A tryptophan on a helix of a bacterial HEPN domain-containing protein marked the site addressed by this nanobody. Near its broad indole ring lay a partly hydrophobic helical patch and loops rich in polar and charged residues. All structures and outcomes described here were computed, and no experiment supported the judgments about binding.

The target sequence was: MPPEDAGASEAREWLSKARGDLRAAEHGATAQPPITGDMVFHAQQVVEKSLKAFLSRHEVPFRKTHNLVELGEQSARLEPDLEPLLRKAAYLTEYSWRFRYPGDAEEPDIDEAREAVDLAAEVLEAILDRIPEPRS

The starting nanobody, numbered sequentially rather than by an antibody scheme, was: QVKLQESGGGLVQPGGSLRLSCASSVPLTSEDISGWYRQAPGKQRELVAGIAGDIPYFYADSVKGRFTISRDDAKNTVFLQMNSLTTEDTAVYYCNAGFERDDSDRRYWGQGTQVTVSS

This is the structural model for those sequences.
Amino acid sequence: MPPEDAGASEAREWLSKARGDLRAAEHGATAQPPITGDMVFHAQQVVEKSLKAFLSRHEVPFRKTHNLVELGEQSARLEPDLEPLLRKAAYLTEYSWRFRYPGDAEEPDIDEAREAVDLAAEVLEAILDRIPEPRS
Amino acid sequence: QVKLQESGGGLVQPGGSLRLSCASSVPLTSEDISGWYRQAPGKQRELVAGIAGDIPYFYADSVKGRFTISRDDAKNTVFLQMNSLTTEDTAVYYCNAGFERDDSDRRYWGQGTQVTVSS
Repeated sequence: MPPEDAGASEAREWLSKARGDLRAAEHGATAQPPITGDMVFHAQQVVEKSLKAFLSRHEVPFRKTHNLVELGEQSARLEPDLEPLLRKAAYLTEYSWRFRYPGDAEEPDIDEAREAVDLAAEVLEAILDRIPEPRS
Repeated sequence: QVKLQESGGGLVQPGGSLRLSCASSVPLTSEDISGWYRQAPGKQRELVAGIAGDIPYFYADSVKGRFTISRDDAKNTVFLQMNSLTTEDTAVYYCNAGFERDDSDRRYWGQGTQVTVSS
């Protein structure tokens, strides 16, 4: 196997973590009752880590941030076809902090949580299509 | 200590307009995320509009085309211009902001300002 550059290696690590978040979100959906607050939190993390993987693959520096607008704009500059999807996903930014502290609003209903998870999965898939992974 | 001060709420007839202001006691920067939320009686607090830096990134479907979020960083103020108001817009409106500086995910909330749209 040829040596992998640092950007590709880092992107693979981010994608591994993003897949982990998606699995966690899907598991939350199967709980009784569903763990909808965790579902939307992990959905935000999927998108964040997917975008960080994309930026890493292209060696574009990014801030330590939960801001999906910022990460999405950076990603869309590299791949303009992503802009409509990433603009749609930008509202997930609020889930990085919403529902996480005592006194926060009641957890989202299952339909809201499912929409967030489905959108996050769509973003991850779109990013995977644009980061070819090595195959042996 | 971060404080957010809302103003501009009140009583208005359907079809009217209001402009809400949220003054921050600390500078707003391009890295900060702010938003307006609202909570009607018996409902969950919902994000109405969000702005990251000077770029609006979200409007609730029920307010698209009628509401505009903006910032004036020189005045450390976030605005919500509300046009074509309906009774469904009656709620307490809250300003929210996060400041990235301390690596915490802490968000700050204003006290809320009542908006009442009544025919």

That tryptophan, Trp97, lay against Arg107 of the binder's CDR3. In CDR2, Ala52, Ile55 and Tyr57 gathered around target Val69, while Phe58 met target Tyr91. Binder Glu31 and Asp105 formed salt bridges with target Arg63 and Arg100, respectively. Each mutant was built on and compared with the best design so far, called the template.

The mutant carrying I55P and R107L ranked lower than the starting template. Binder Ile55 had rested on target Val69, and Arg107 on target Trp97. Proline may have distorted CDR2, and leucine cannot offer an indole a positive charge, but no reliable pose emerged to show which change mattered.

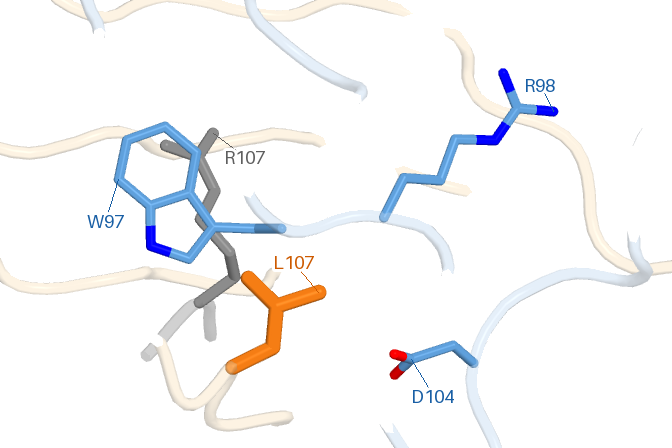
R107L is shown with target Trp97, Arg98 and Asp104, with the old side chain gray, the new one orange and the target residues blue. Throughout, dashed lines are the polar contacts of just the one model drawn; the text counts only contacts that most of the models share.

Y57N, N96D and D105T together gave a poorer predicted binder. Binder Tyr57 had spanned target Val69, Ala90, Tyr91 and Thr93, a surface asparagine was probably too small and polar to cover. In CDR3, Asn96 had grazed target Trp97, and Asp105 had bonded to target His66 and Arg100. The mutant's placement was uncertain, leaving its new contacts unknown.

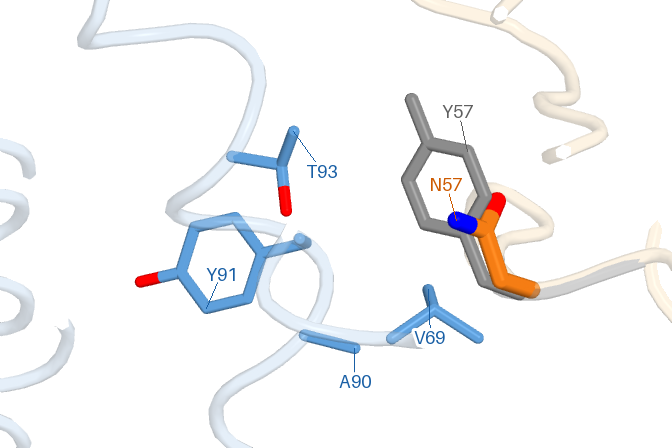
Y57N is overlaid on the template's pose beside target Val69, Ala90, Tyr91 and Thr93.

With Y57N, F58W and E100K, the nanobody was less likely to bind, by the model. Both CDR2 rings that had touched target Tyr91 were replaced, whereas binder Glu100 had lacked a steady partner. No dependable pose was found, but a larger ring at position 58 apparently did not rescue this combination.

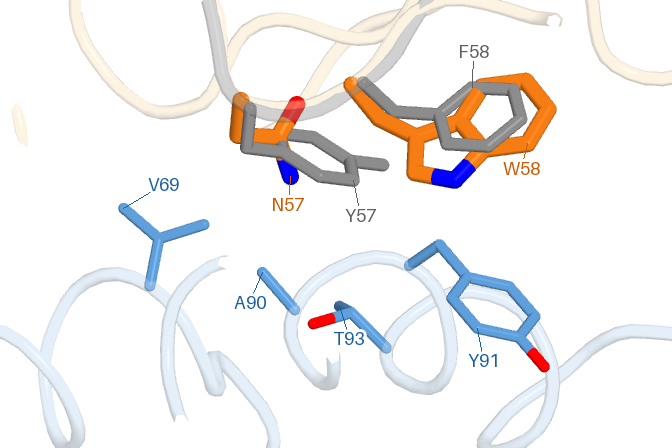
Y57N and F58W are overlaid on the template's pose beside target Val69, Ala90, Tyr91 and Thr93.

The pair Y57I and R107M was computed to be unfavorable. It removed the binder's ring from the patch around target Val69 and its positive charge from beside target Trp97. Hydrophobic character alone may have been insufficient at one or both positions, although the mutant could not be placed well enough to tell.

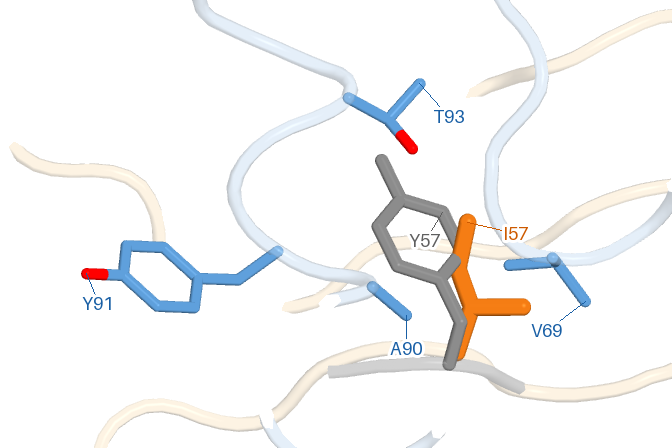
Y57I is superimposed on the template's pose with target Val69, Ala90, Tyr91 and Thr93.

A mutant combining I55Y, Y57F and D105G was predicted to bind more weakly. Phenylalanine preserved the ring at binder position 57 but lacked its hydroxyl, tyrosine added bulk near target Val69, and glycine removed the carboxylate that had paired with target Arg100. Without a settled pose, these possible costs could not be separated.

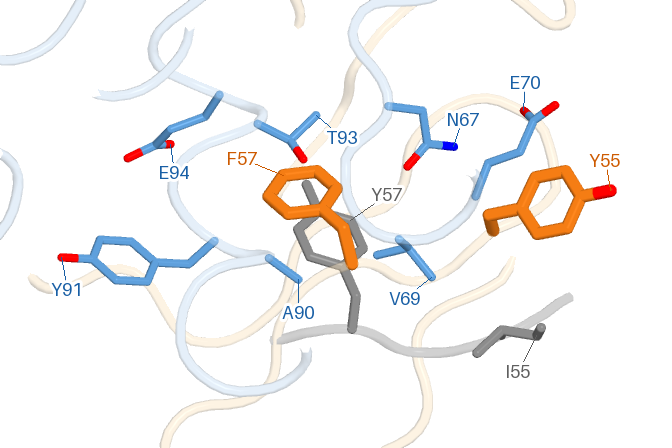
Y57F and I55Y appear with target Asn67, Val69, Glu70, Ala90, Tyr91, Thr93 and Glu94.

E31I with Y57L ranked below the template. Isoleucine in CDR1 could not reproduce the salt bridge to target Arg63, and leucine offered the helical patch less surface than tyrosine. The pose was again unresolved. These repeated losses suggested that binder Tyr57 mattered, though it had not been changed alone.

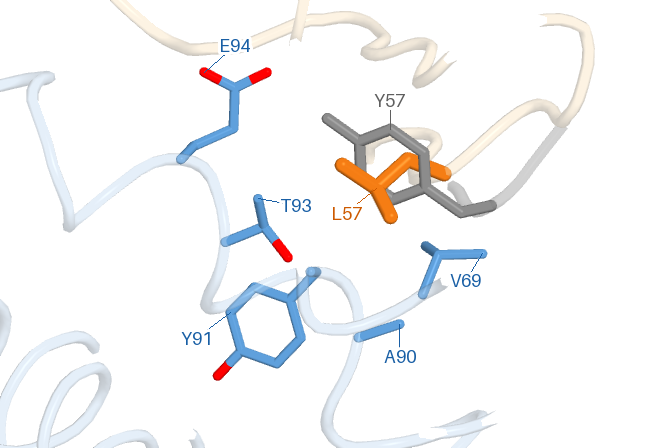
Y57L appears with target Val69, Ala90, Tyr91, Thr93 and Glu94.

F58V, N96M and R107L left the ranking about the same, and the template was retained. Binder Leu107 lay on target Trp97 as arginine had, suggesting that this contact did not require a charge. Binder Met96 had no steady partner, and Val58 only brushed target Glu94 instead of resting on Tyr91. The pose shifted: binder Tyr57 exchanged target Val69 for Glu94, and binder Glu31 left target Arg63.

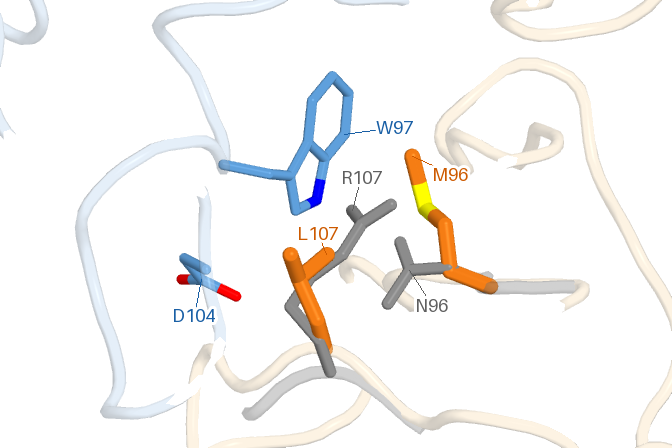
R107L and N96M are shown near target Trp97 and Asp104, with the template laid onto the new pose.

The single change A52S gave a better predicted binder, which became the template. Alanine at this CDR2 position had simply touched target Val69. Serine kept that contact and added a hydrogen bond to target Asn67, so a small hydroxyl seemed well suited to the boundary between hydrophobic helix and polar loop. Meanwhile, the salt bridge to target Arg63 passed from binder Glu31 to Glu100.

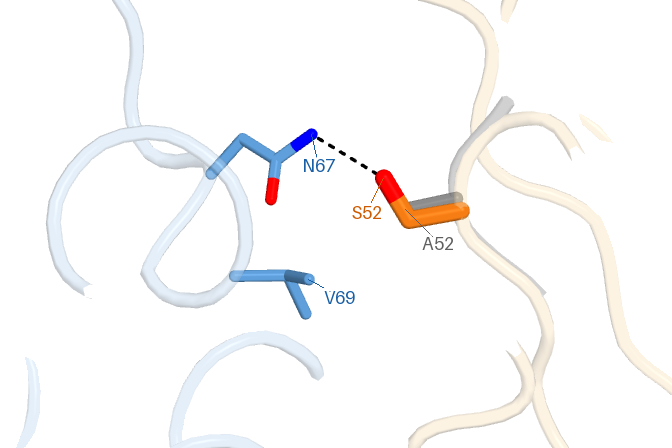
A52S is shown beside target Asn67 and Val69.

N96Q was computed to be roughly neutral and was not kept. Both amides at this CDR3 position merely grazed target Trp97, so the extra length seemed to offer little. Binder Glu31 regained its salt bridge to target Arg63 without evident benefit.

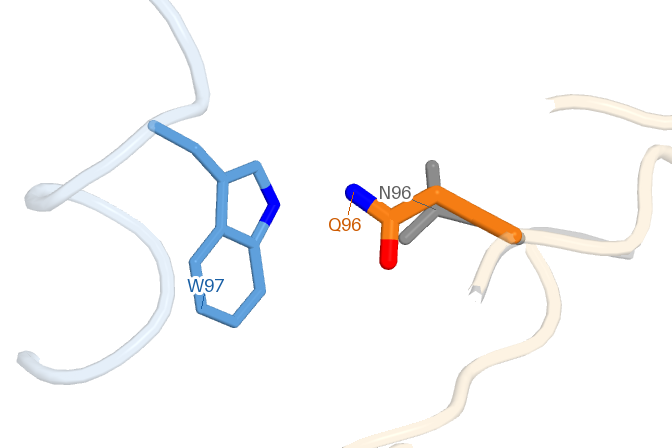
N96Q is shown beside target Trp97.

The F58I mutant ranked about level with the template, which stayed in place. Isoleucine leaned on target Tyr91 as phenylalanine had, implying that this CDR2 contact did not depend on an aromatic ring.

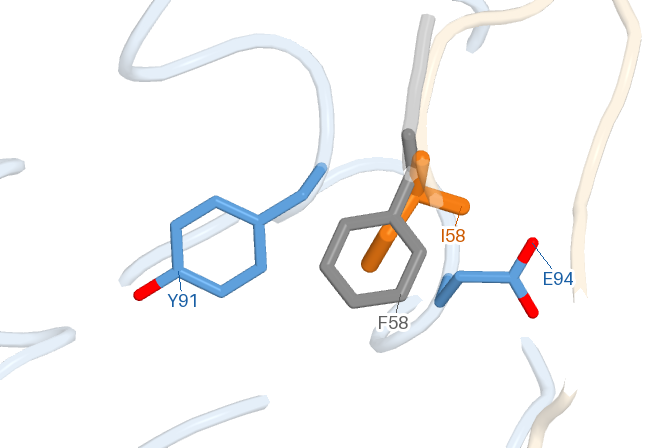
F58I appears with target Tyr91 and Glu94.

I33V, S52Y and Y57N made the nanobody far less likely to bind, by the model. Binder Ile33 had contacted target Asn67 and Trp97, Ser52 had bonded to that same asparagine, and Tyr57 had covered the helical patch. No trustworthy pose remained. Crowding by tyrosine at position 52 may have compounded the loss of the ring at 57.

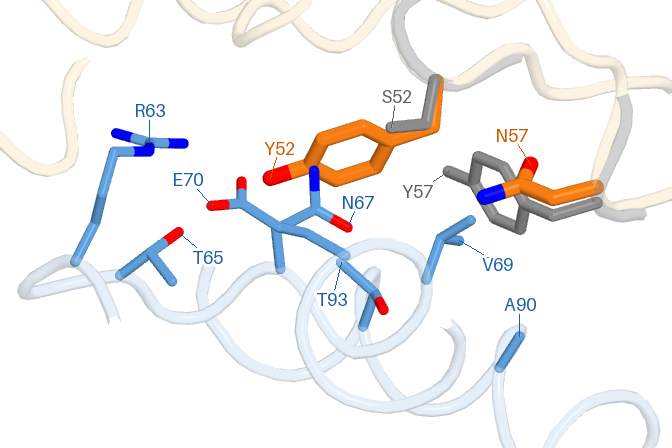
Y57N and S52Y are overlaid on the template's pose among target Arg63, Thr65, Asn67, Val69, Glu70, Ala90 and Thr93.

F58G with D105Q ranked far higher, and both changes joined Ser52 in the template. Binder Gly58 kept only a glancing contact with target Tyr91. In CDR3, Asp105 had by then been making a backbone hydrogen bond with target Tyr101, whereas Gln105 hydrogen-bonded to target His66 and Arg100. Target Trp97 gained packing from binder Tyr37 and Asn96 while losing Ile33, and binder Ile55 reached target Glu73. Glutamine's reach, glycine's flexibility or both may have improved the fit.

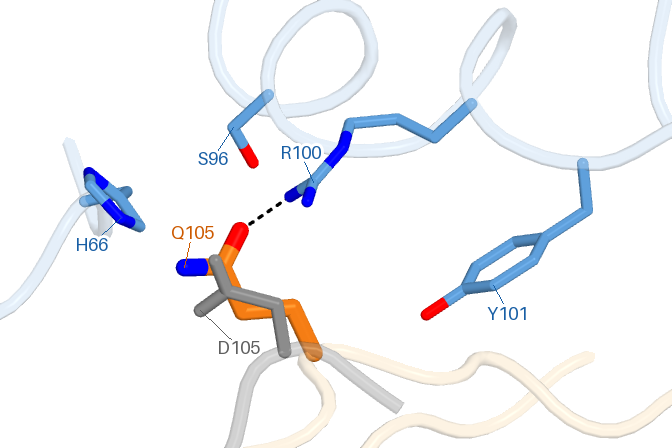
D105Q is shown with target His66, Ser96, Arg100 and Tyr101.

The combination of I55V, G58M and S104W was predicted to bind far more weakly. The nanobody adopted a different pose, in which Val55 kept target Val69, lost Glu73, touched Asn67 and Glu70, and made a backbone hydrogen bond with that asparagine. Binder Met58 and Trp104 found no steady partners, although their smaller predecessors had brushed target Tyr91 and Tyr101. The added bulk may have displaced the binder.

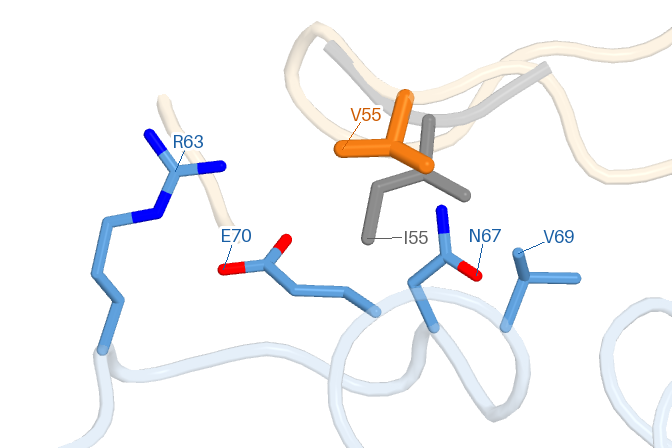
I55V is shown near target Arg63, Asn67, Val69 and Glu70, with the template laid onto the new pose.

E31L, D54N and D102G were together computed to be favorable and were carried forward. Binder Asp102 had lacked a steady contact, but Gly102 used its backbone to hydrogen-bond with the backbone of target Lys64 and with His66. The backbone of binder Glu100 also bonded to target Thr65 and His66. Target Arg63 lost its contacts with binder positions 31 and 100 and paired with Asp32 instead, while binder position 54 remained disengaged. Glycine plausibly let CDR3 settle along the target loop, though its contribution was not isolated.

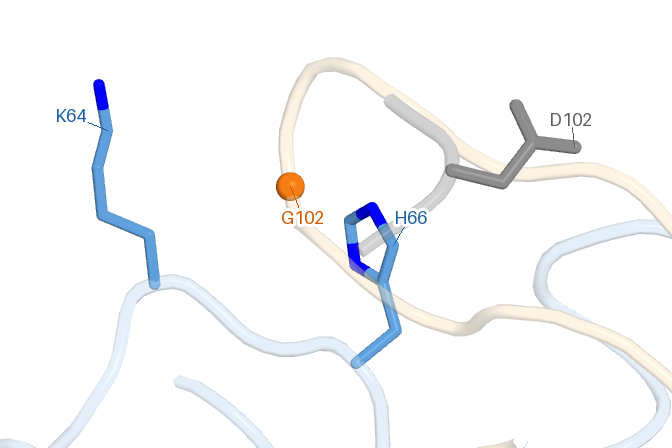
D102G is shown near target Lys64 and His66, with the template laid onto the new pose.

D32H, I33K and R107K produced a far poorer predicted binder. Binder Asp32 had paired with target Arg63, Ile33 had rested on target Asn67, and Arg107 had bridged to target Glu94 while lying on Trp97. The mutant had no reliable pose. Removing an acid and adding a lysine in CDR1 may have been costly beside an already basic target loop.

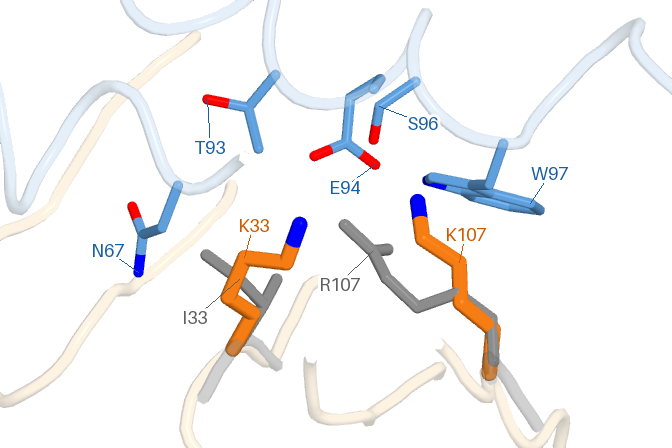
I33K and R107K are overlaid on the template's pose with target Asn67, Thr93, Glu94, Ser96 and Trp97.

The best design overall carried E31L, A52S, D54N, F58G, D102G and D105Q. It ranked far higher than the starting nanobody, and its predicted interface was well defined.

Its sequence was: QVKLQESGGGLVQPGGSLRLSCASSVPLTSLDISGWYRQAPGKQRELVAGISGNIPYGYADSVKGRFTISRDDAKNTVFLQMNSLTTEDTAVYYCNAGFERGDSQRRYWGQGTQVTVSS

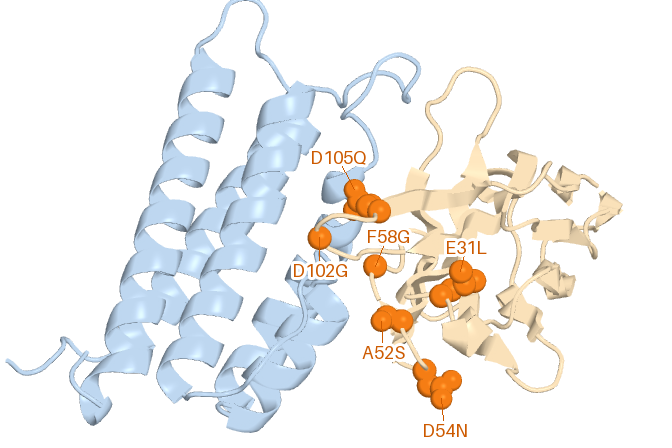
The whole final complex is shown with the target pale blue, the binder pale orange and the side chains that differ from the start as orange spheres.

The predictions favored a binder that surrounded target Trp97, here with framework Tyr37 and Trp109 and with Asn96, Gln105 and Arg107 of CDR3. Binder Tyr37, Tyr57 and Arg107 also supplied polar partners for target Glu94. Around target Val69, the favored arrangement was a branched hydrophobic residue at binder position 55, tyrosine at 57 and a small hydroxyl at 52 that reached target Asn67, the only gain traced to a single change. Along the target loop from Arg63 to His66, it was an acid at binder position 32 and accessible backbone at 100 and 102, with glycine at the latter. A neutral amide suited position 105, where it finally bonded to target Ser96, and position 58 needed no ring. The predictions disfavored combinations that replaced binder Tyr57 or Ile55, put bulky rings at 52 or 104, or made CDR1 more positive beside the target's basic loop.